The starting design was a nanobody directed at the major tail protein of an uncultured Caudovirales phage. All structures and binding outcomes here were computed, not measured.

Target sequence: MGLSNTGGKITYLNMKGGKFARKQANGDIELFDAVDGVITAAEFKDDEYNGTKFRKLLLTLVDGDERYLVQVRTDSGYFRGLTNSIANADIAQPVKLIASSKQVDGKPQTTIFVNQGGHALKWKWTKDNMGELPPLDSVKLKGKTVYDNSKQLEFFEQFWLGLVKTAAHAPAAVEAEDEAPF

Starting nanobody: DVQLVESGGGSVQAGGSLRLSCAASGKITSNTTIGWFRQAPGKEREGVAAGYWSGDRTYYADSVKGRFTVSLDNAENTVYLQMNSLKPEDTALYYCAAQNVLLIRPLLPLLYDYWGQGTQVTVSS

The predicted pose of the binder on its target:
Amino acid sequence: MGLSNTGGKITYLNMKGGKFARKQANGDIELFDAVDGVITAAEFKDDEYNGTKFRKLLLTLVDGDERYLVQVRTDSGYFRGLTNSIANADIAQPVKLIASSKQVDGKPQTTIFVNQGGHALKWKWTKDNMGELPPLDSVKLKGKTVYDNSKQLEFFEQFWLGLVKTAAHAPAAVEAEDEAPF
Amino acid sequence: DVQLVESGGGSVQAGGSLRLSCAASGKITSNTTIGWFRQAPGKEREGVAAGYWSGDRTYYADSVKGRFTVSLDNAENTVYLQMNSLKPEDTALYYCAAQNVLLIRPLLPLLYDYWGQGTQVTVSS
Repeated sequence: MGLSNTGGKITYLNMKGGKFARKQANGDIELFDAVDGVITAAEFKDDEYNGTKFRKLLLTLVDGDERYLVQVRTDSGYFRGLTNSIANADIAQPVKLIASSKQVDGKPQTTIFVNQGGHALKWKWTKDNMGELPPLDSVKLKGKTVYDNSKQLEFFEQFWLGLVKTAAHAPAAVEAEDEAPF
Repeated sequence: DVQLVESGGGSVQAGGSLRLSCAASGKITSNTTIGWFRQAPGKEREGVAAGYWSGDRTYYADSVKGRFTVSLDNAENTVYLQMNSLKPEDTALYYCAAQNVLLIRPLLPLLYDYWGQGTQVTVSS
């Protein structure tokens, strides 16, 4: 075979129970606590399961010759945690994504922690420092407050898309400075 | 799937110019990244230039900045590499490559799934 294949194999990872899940060829599910690499692409797609539509982030990481594609639903705590931490990352350098799920008051709370340079990255947008993150909308229905985070999810999606375009100016090798696009 | 066919290679004296063409077909979208790569004998394949199919951004290796220009003809589904002020060290087999996502590091060959056959550029002293 005369292939000059420079692409690495892609390992697809989904979120399951606070872990990264890989489906093997025989149908078995292999679970991992973490994935390491440099982020090389991010995109969003709509998908559907049993008539229910949802949106997901497809995040590509590279570690040596390995390519990982992590799929994260945007309506999940995984997406919120991941995005909030990545906002403080140096996207040109390796990261470690650590999946987590905890039971709080009988309900699962999920997130993805991001470590870089041996340190856990803090969230950029918090209750005490919302920055440009839109507040949650709320309405009362039958005496209860119901929250709508759709503006926040749109803000997060635009953040990722902007990050991809901005990071594309960073050199992949030993480059001294960024250059303006032409 | 994306198919890529390079053309326009040849021999030229130092200081001369060449324009390479990459005819693209198949499933190409505004989220497609197209890159130009080269490989000289005994060396690893290296990124030369790249751009998004949308035309939003272009990227160049330091060794070719100011001399090479990437352009896109949407009507002909063709990407061009205009190479000016050619030097003997530009001698290589030049490849066009594509990936159907916006790449953050578009000069890394390992990120591209679709490749052309290559076209030879030879620059003599």

Residues are numbered sequentially along each chain, not by an antibody scheme, and every change is in the nanobody. CDR3 made most of the contacts. Its I104 formed a backbone-to-backbone hydrogen bond with target strand residue T40 and lay against target I39, V164 and A167, while its D113 made a salt bridge with target R67. In CDR2, Y59 rested on target helix residues A168 and H169, and framework R45 and W115 reached target T6.

Each variant was compared with the parent sequence, meaning the best design up to that point.

## Variant 1: Q99→R, P109→A

In CDR3, Q99 only grazed target R67, and P109 lay against target T6. As far as binding the target goes, the pair was predicted to be highly beneficial, and it became the parent sequence.

The nanobody repositioned. R99 hydrogen-bonded to target T60, despite the like charge of target R67 nearby, and A109 made no lasting contact. Arginine's reach or a loop freed from proline may have helped, but the two were not separated.

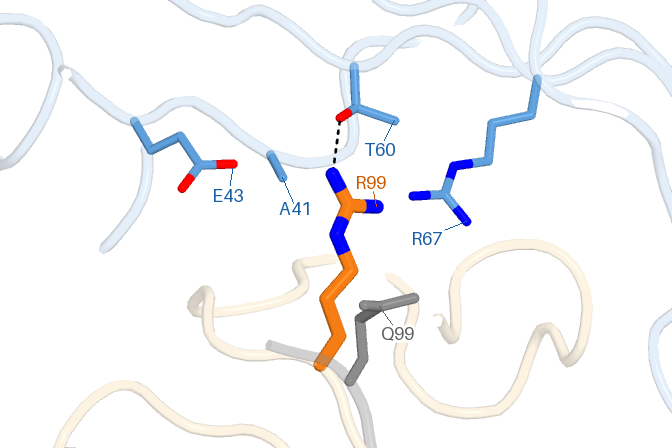
Q99→R near target A41, E43, T60 and R67, with the old side chain gray, the new one orange and target residues blue. Here and below, any dashes link polar atoms that lie close in one sampled model; a bond that most other predictions lack is treated as absent in the text.

## Variant 2: R105→Y, L110→I, L111→E

In CDR3, R105 touched target T40 and F182 and hydrogen-bonded to the target A92 backbone. L110 touched target V62, D65 and R67, and L111 target T40 and V62. With these changes in the sequence, predicted affinity was higher, and all three were carried forward.

In an adjusted pose, Y105 covered target V38 and T40, I110 additionally reached target G8 and E66, and E111 hydrogen-bonded to target T40. Closer packing and a partner for the threonine hydroxyl may both have contributed.

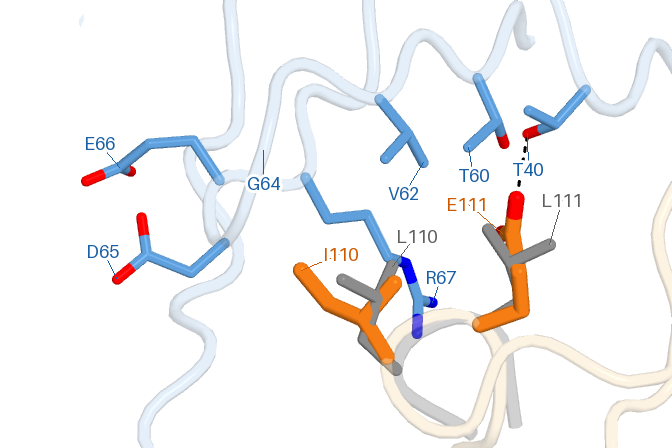
L110→I and L111→E near target T40, V62, D65, E66 and R67.

## Variant 3: Y59→T, L108→F, A109→P

Y59 in CDR2 hydrogen-bonded to the target A168 backbone, while CDR3's L108 and A109 had no persistent contacts. Placed in the parent sequence, the changes left predicted binding about where it was, and they were not kept.

F108 met target V62 and F182, but T59 and P109 did not engage, and binder R57 and L102 lost contacts with target A168. Gains and losses may have cancelled. The proline's harmless return hinted that R99 had mattered more in variant 1.

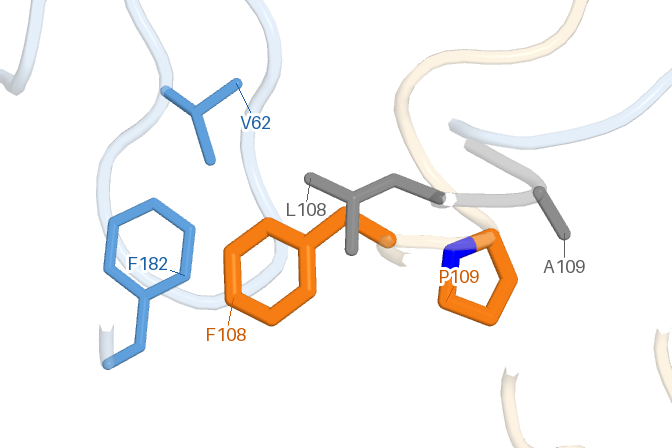
L108→F and A109→P with target V62 and F182.

## Variant 4: V101→I, L102→E, Y105→L

These CDR3 residues touched target A41 and E43 (V101), A168 (L102), and V38 and T40 (Y105). For binding, the set was predicted to be strongly detrimental, and the parent sequence stayed.

No reliable pose emerged. A charge beside a nonpolar alanine or the loss of tyrosine's ring could have been responsible.

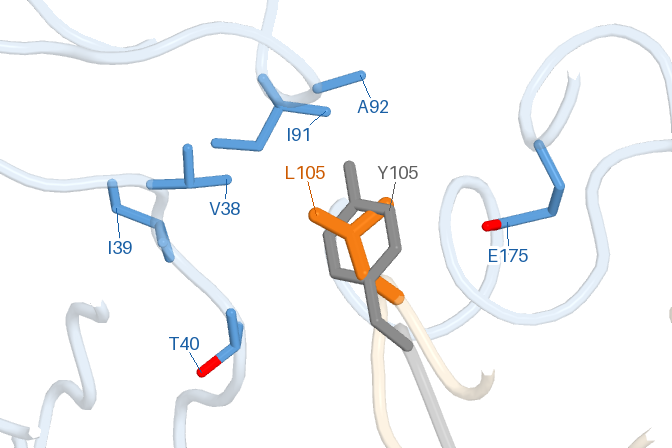
Y105→L near target V38, I39, T40 and A92.

## Variant 5: Y52→N, R99→K, Y112→W

Y52 in CDR2 rested on target A168. In CDR3, R99 bonded to target T60 and lay along target R67, which Y112 brushed. Once these changes were in, expected affinity was much lower, and they were dropped.

The nanobody could not be placed with confidence. Asparagine offers less packing surface, lysine fewer hydrogen-bonding options and tryptophan more bulk, so any might have hurt.

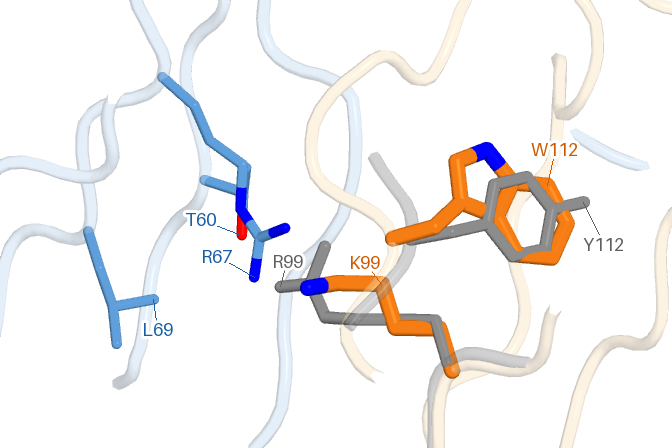
R99→K and Y112→W, laid onto the parent's pose, near target T60, R67 and L69.

## Variant 6: R57→Q, V101→I, E111→D

R57 in CDR2 hydrogen-bonded to the target backbone at A168, H169 and A170. In CDR3, V101 touched target A41 and E43, and E111 bonded to target T40. The changes left modelled binding essentially unmoved and were not adopted.

Q57 lost those bonds but still touched target H169, I101 added target A42, and D111 kept the T40 bond. These similar side chains seemed tolerated, making I101 an unlikely cause of variant 4's decline.

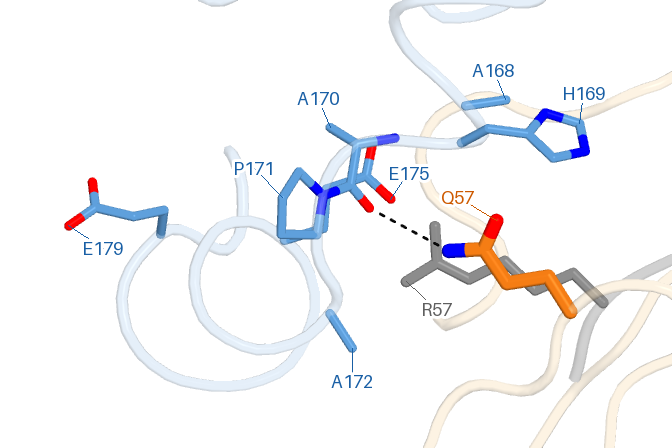
R57→Q near target A168, H169 and A170.

## Variant 7: L103→E, Y105→Q, I110→Y

In CDR3, L103 skimmed target T40, A41 and A168, Y105 covered target V38 and T40, and I110 nestled among target G8, V62 and D65 to R67. For target binding, the combination was predicted to be very detrimental, and it was discarded.

The modelled placement was too uncertain to give contacts. Polar groups may have suited the largely nonpolar strand surface poorly, or tyrosine may have crowded isoleucine's site.

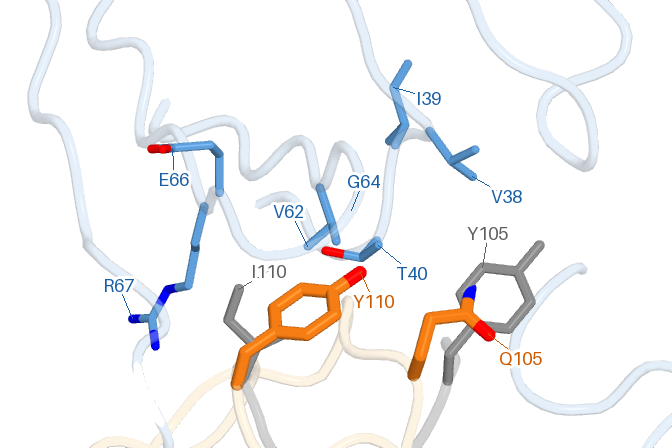
I110→Y and Y105→Q, laid onto the parent's pose, near target V38, T40, V62 and R67.

## Variant 8: Y52→W, Y59→T

Both CDR2 tyrosines met target A168, Y52 by packing and Y59 by a hydrogen bond to its backbone. With both replaced, predicted affinity was higher, and this became the parent sequence.

W52 spread across target K165, A168 and H169, and binder D56 gained a backbone hydrogen bond with H169, though binder R57 lost some of its bonds. T59 again made no lasting contact. The broader ring on the helix was the likelier contributor, although it was not tested alone.

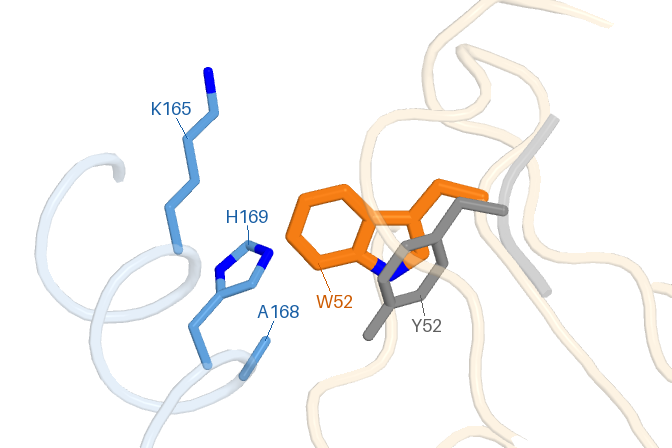
Y52→W with target K165, A168 and H169.

## Variant 9: D56→V, R57→N

In CDR2, D56 had a backbone hydrogen bond with target H169, and R57 lay on target A168 and H169, bonding to the A168 backbone. The changes shifted predicted binding very unfavorably, so the parent sequence stood.

The nanobody moved, V56 disengaged and N57 only brushed the helix. Since glutamine at 57 had been tolerated earlier, the cause may have been asparagine's shorter reach or the loss of D56.

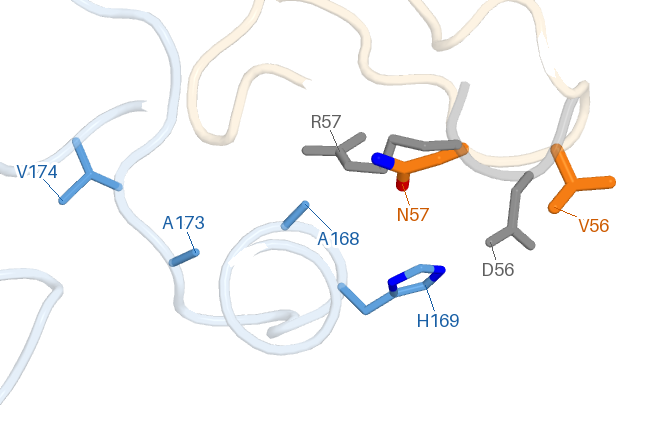
R57→N and D56→V near target A168, H169, A173 and V174.

## Variant 10: Y105→R, E111→L

These changes restored starting CDR3 residues. Y105 touched target T40, A173 and P181, and E111 hydrogen-bonded to target T40. As far as binding goes, the reversal was predicted to be strongly detrimental and was not kept.

In an altered pose, R105 regained its bond to the target A92 backbone, while L111 touched target T40 and V62 without bonding to the threonine. This suggested that Y105, E111 or both had contributed in variant 2.

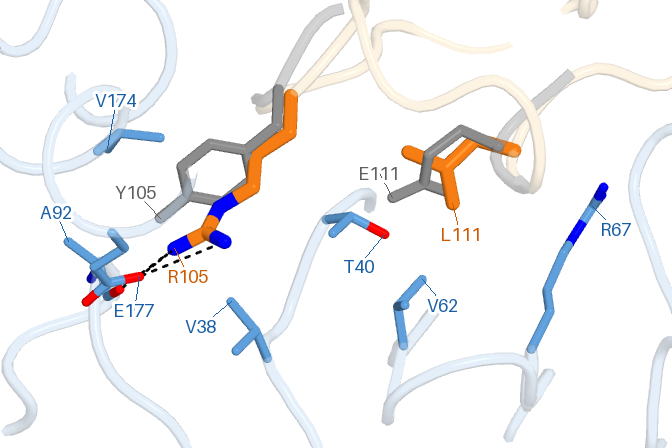
Y105→R and E111→L near target V38, T40, V62 and A92.

## Variant 11: N100→F, D113→Y

In CDR3, N100 grazed target E43, and D113 formed the salt bridge with target R67. Once both aromatics were in, expected affinity was far lower, and they were dropped.

No dependable complex was obtained. Losing the salt bridge was a plausible cause, particularly with binder R99's positive charge also near R67, but phenylalanine's bulk could not be excluded.

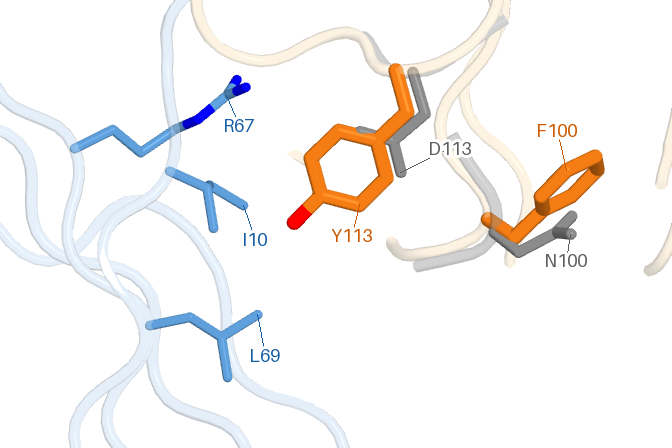
D113→Y and N100→F near target I10, R67 and L69.

## Variant 12: L102→I, Y105→V

In CDR3, L102 lightly touched target T40, A41, V164 and K165, while Y105 spanned target T40, A173 and P181. In the parent sequence, the pair shifted predicted binding sharply for the worse and was set aside.

I102 met target V164, but V105 reached only target T40. As the nanobody moved, its W52 lost target K165 and its D56 the bond with target H169. Valine was perhaps too short to replace the ring.

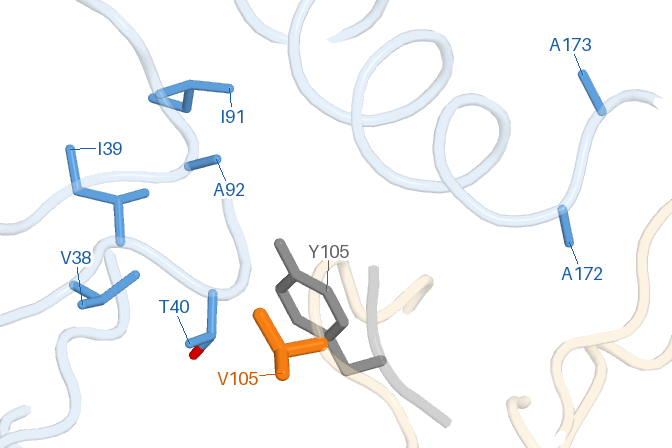
Y105→V near target V38, T40, A172 and A173.

## Variant 13: I104→F, Y105→M

In CDR3, I104 paired with the target T40 backbone and touched target V164 and A167, next to Y105 on target T40, A173 and P181. The changes were predicted to be highly detrimental to binding and were discarded.

F104 kept the backbone bond and added target I39 and A41, while M105 touched only target V38 and T40. The pose moved, suggesting that extra bulk at 104 or lost coverage at 105 outweighed the added contacts.

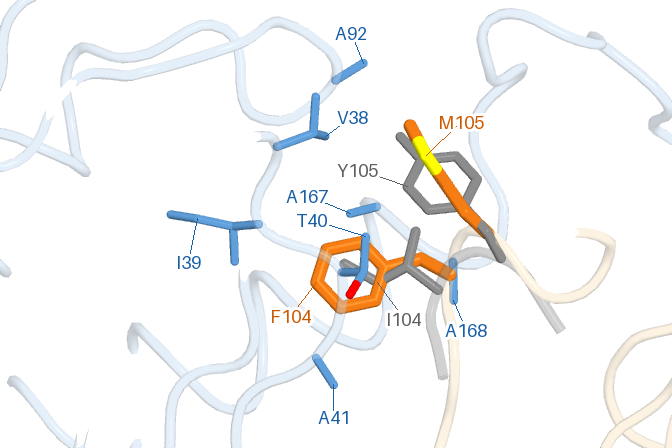
I104→F and Y105→M near target V38, I39, T40, A41 and A167.

## Variant 14: I104→Y, Y105→T

Again, I104 lay between target T40 and the helix at V164 and A167, with Y105 reaching target A173 and P181. With these replacements, predicted affinity was much lower, and the parent sequence remained.

No trustworthy pose was found. A large ring bearing a hydroxyl may have fitted the nonpolar site badly, and threonine could hardly match tyrosine's span.

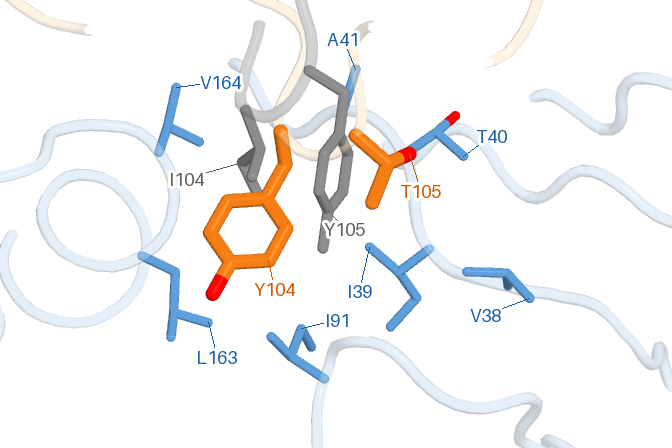
I104→Y and Y105→T near target I39, T40, I91 and V164.

## Variant 15: I104→L, E111→V

Both CDR3 residues hydrogen-bonded to target T40, I104 through its backbone. The changes shifted predicted binding unfavorably and were not kept.

L104 retained its contacts and added target A168, but V111 lost the bond to T40. The nanobody repositioned, and its W52 left target H169. Either the missing bond or leucine's different branching could have accounted for the decline.

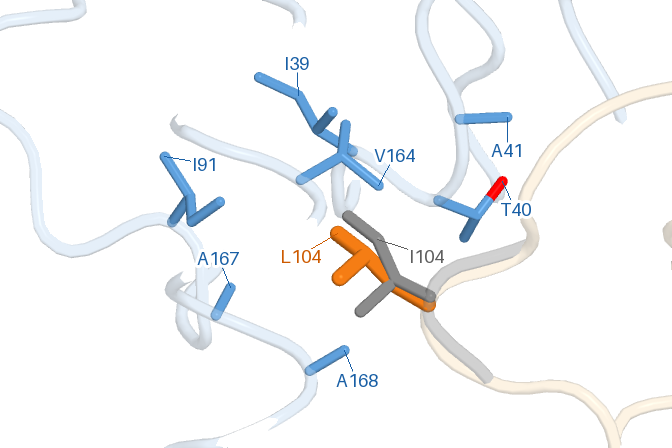
I104→L near target T40, V164, A167 and A168.

## The resulting design

Variant 8 was the best overall, with a confidently modelled interface and far better predicted binding than the start. It carried Y52→W, Y59→T, Q99→R, R105→Y, P109→A, L110→I and L111→E.

Final nanobody: DVQLVESGGGSVQAGGSLRLSCAASGKITSNTTIGWFRQAPGKEREGVAAGWWSGDRTTYADSVKGRFTVSLDNAENTVYLQMNSLKPEDTALYYCAARNVLLIYPLLAIEYDYWGQGTQVTVSS

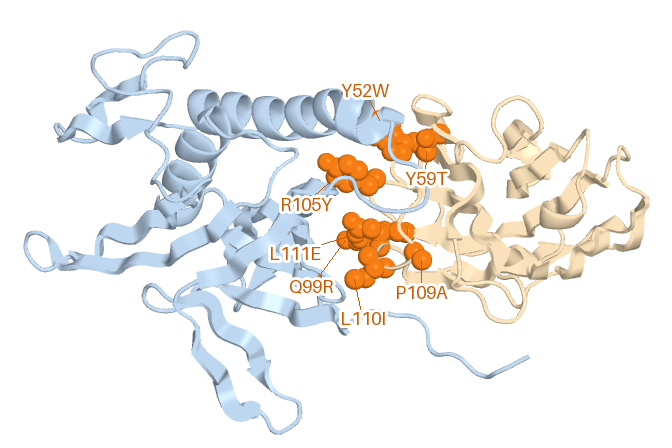
The whole final complex, with the target pale blue, the nanobody pale orange and side chains that differ from the start as orange spheres.

Because changes always came in groups, single-position preferences remain inferences. Around target T40, the predictions favored isoleucine at binder 104, pairing backbones with the strand while touching target V164 and A167, and tyrosine at binder 105. They also favored an acidic hydrogen-bond partner for T40 at binder 111, either glutamate or aspartate.

Around target R67, they favored binder R99 reaching target T60, the branched nonpolar I110 against target V62, and D113 for the salt bridge. On the target helix at K165 to H169, they favored a broad aromatic at binder 52, supported by D56 and a long polar side chain at 57.

Binder positions 59, 101, 108 and 109 appeared more forgiving. The predictions argued against replacing I104 or Y105, since every variant that did so fared worse. They also disfavored variants with glutamate at binder 102 or 103, a nonpolar residue at 111, or no acid at 113.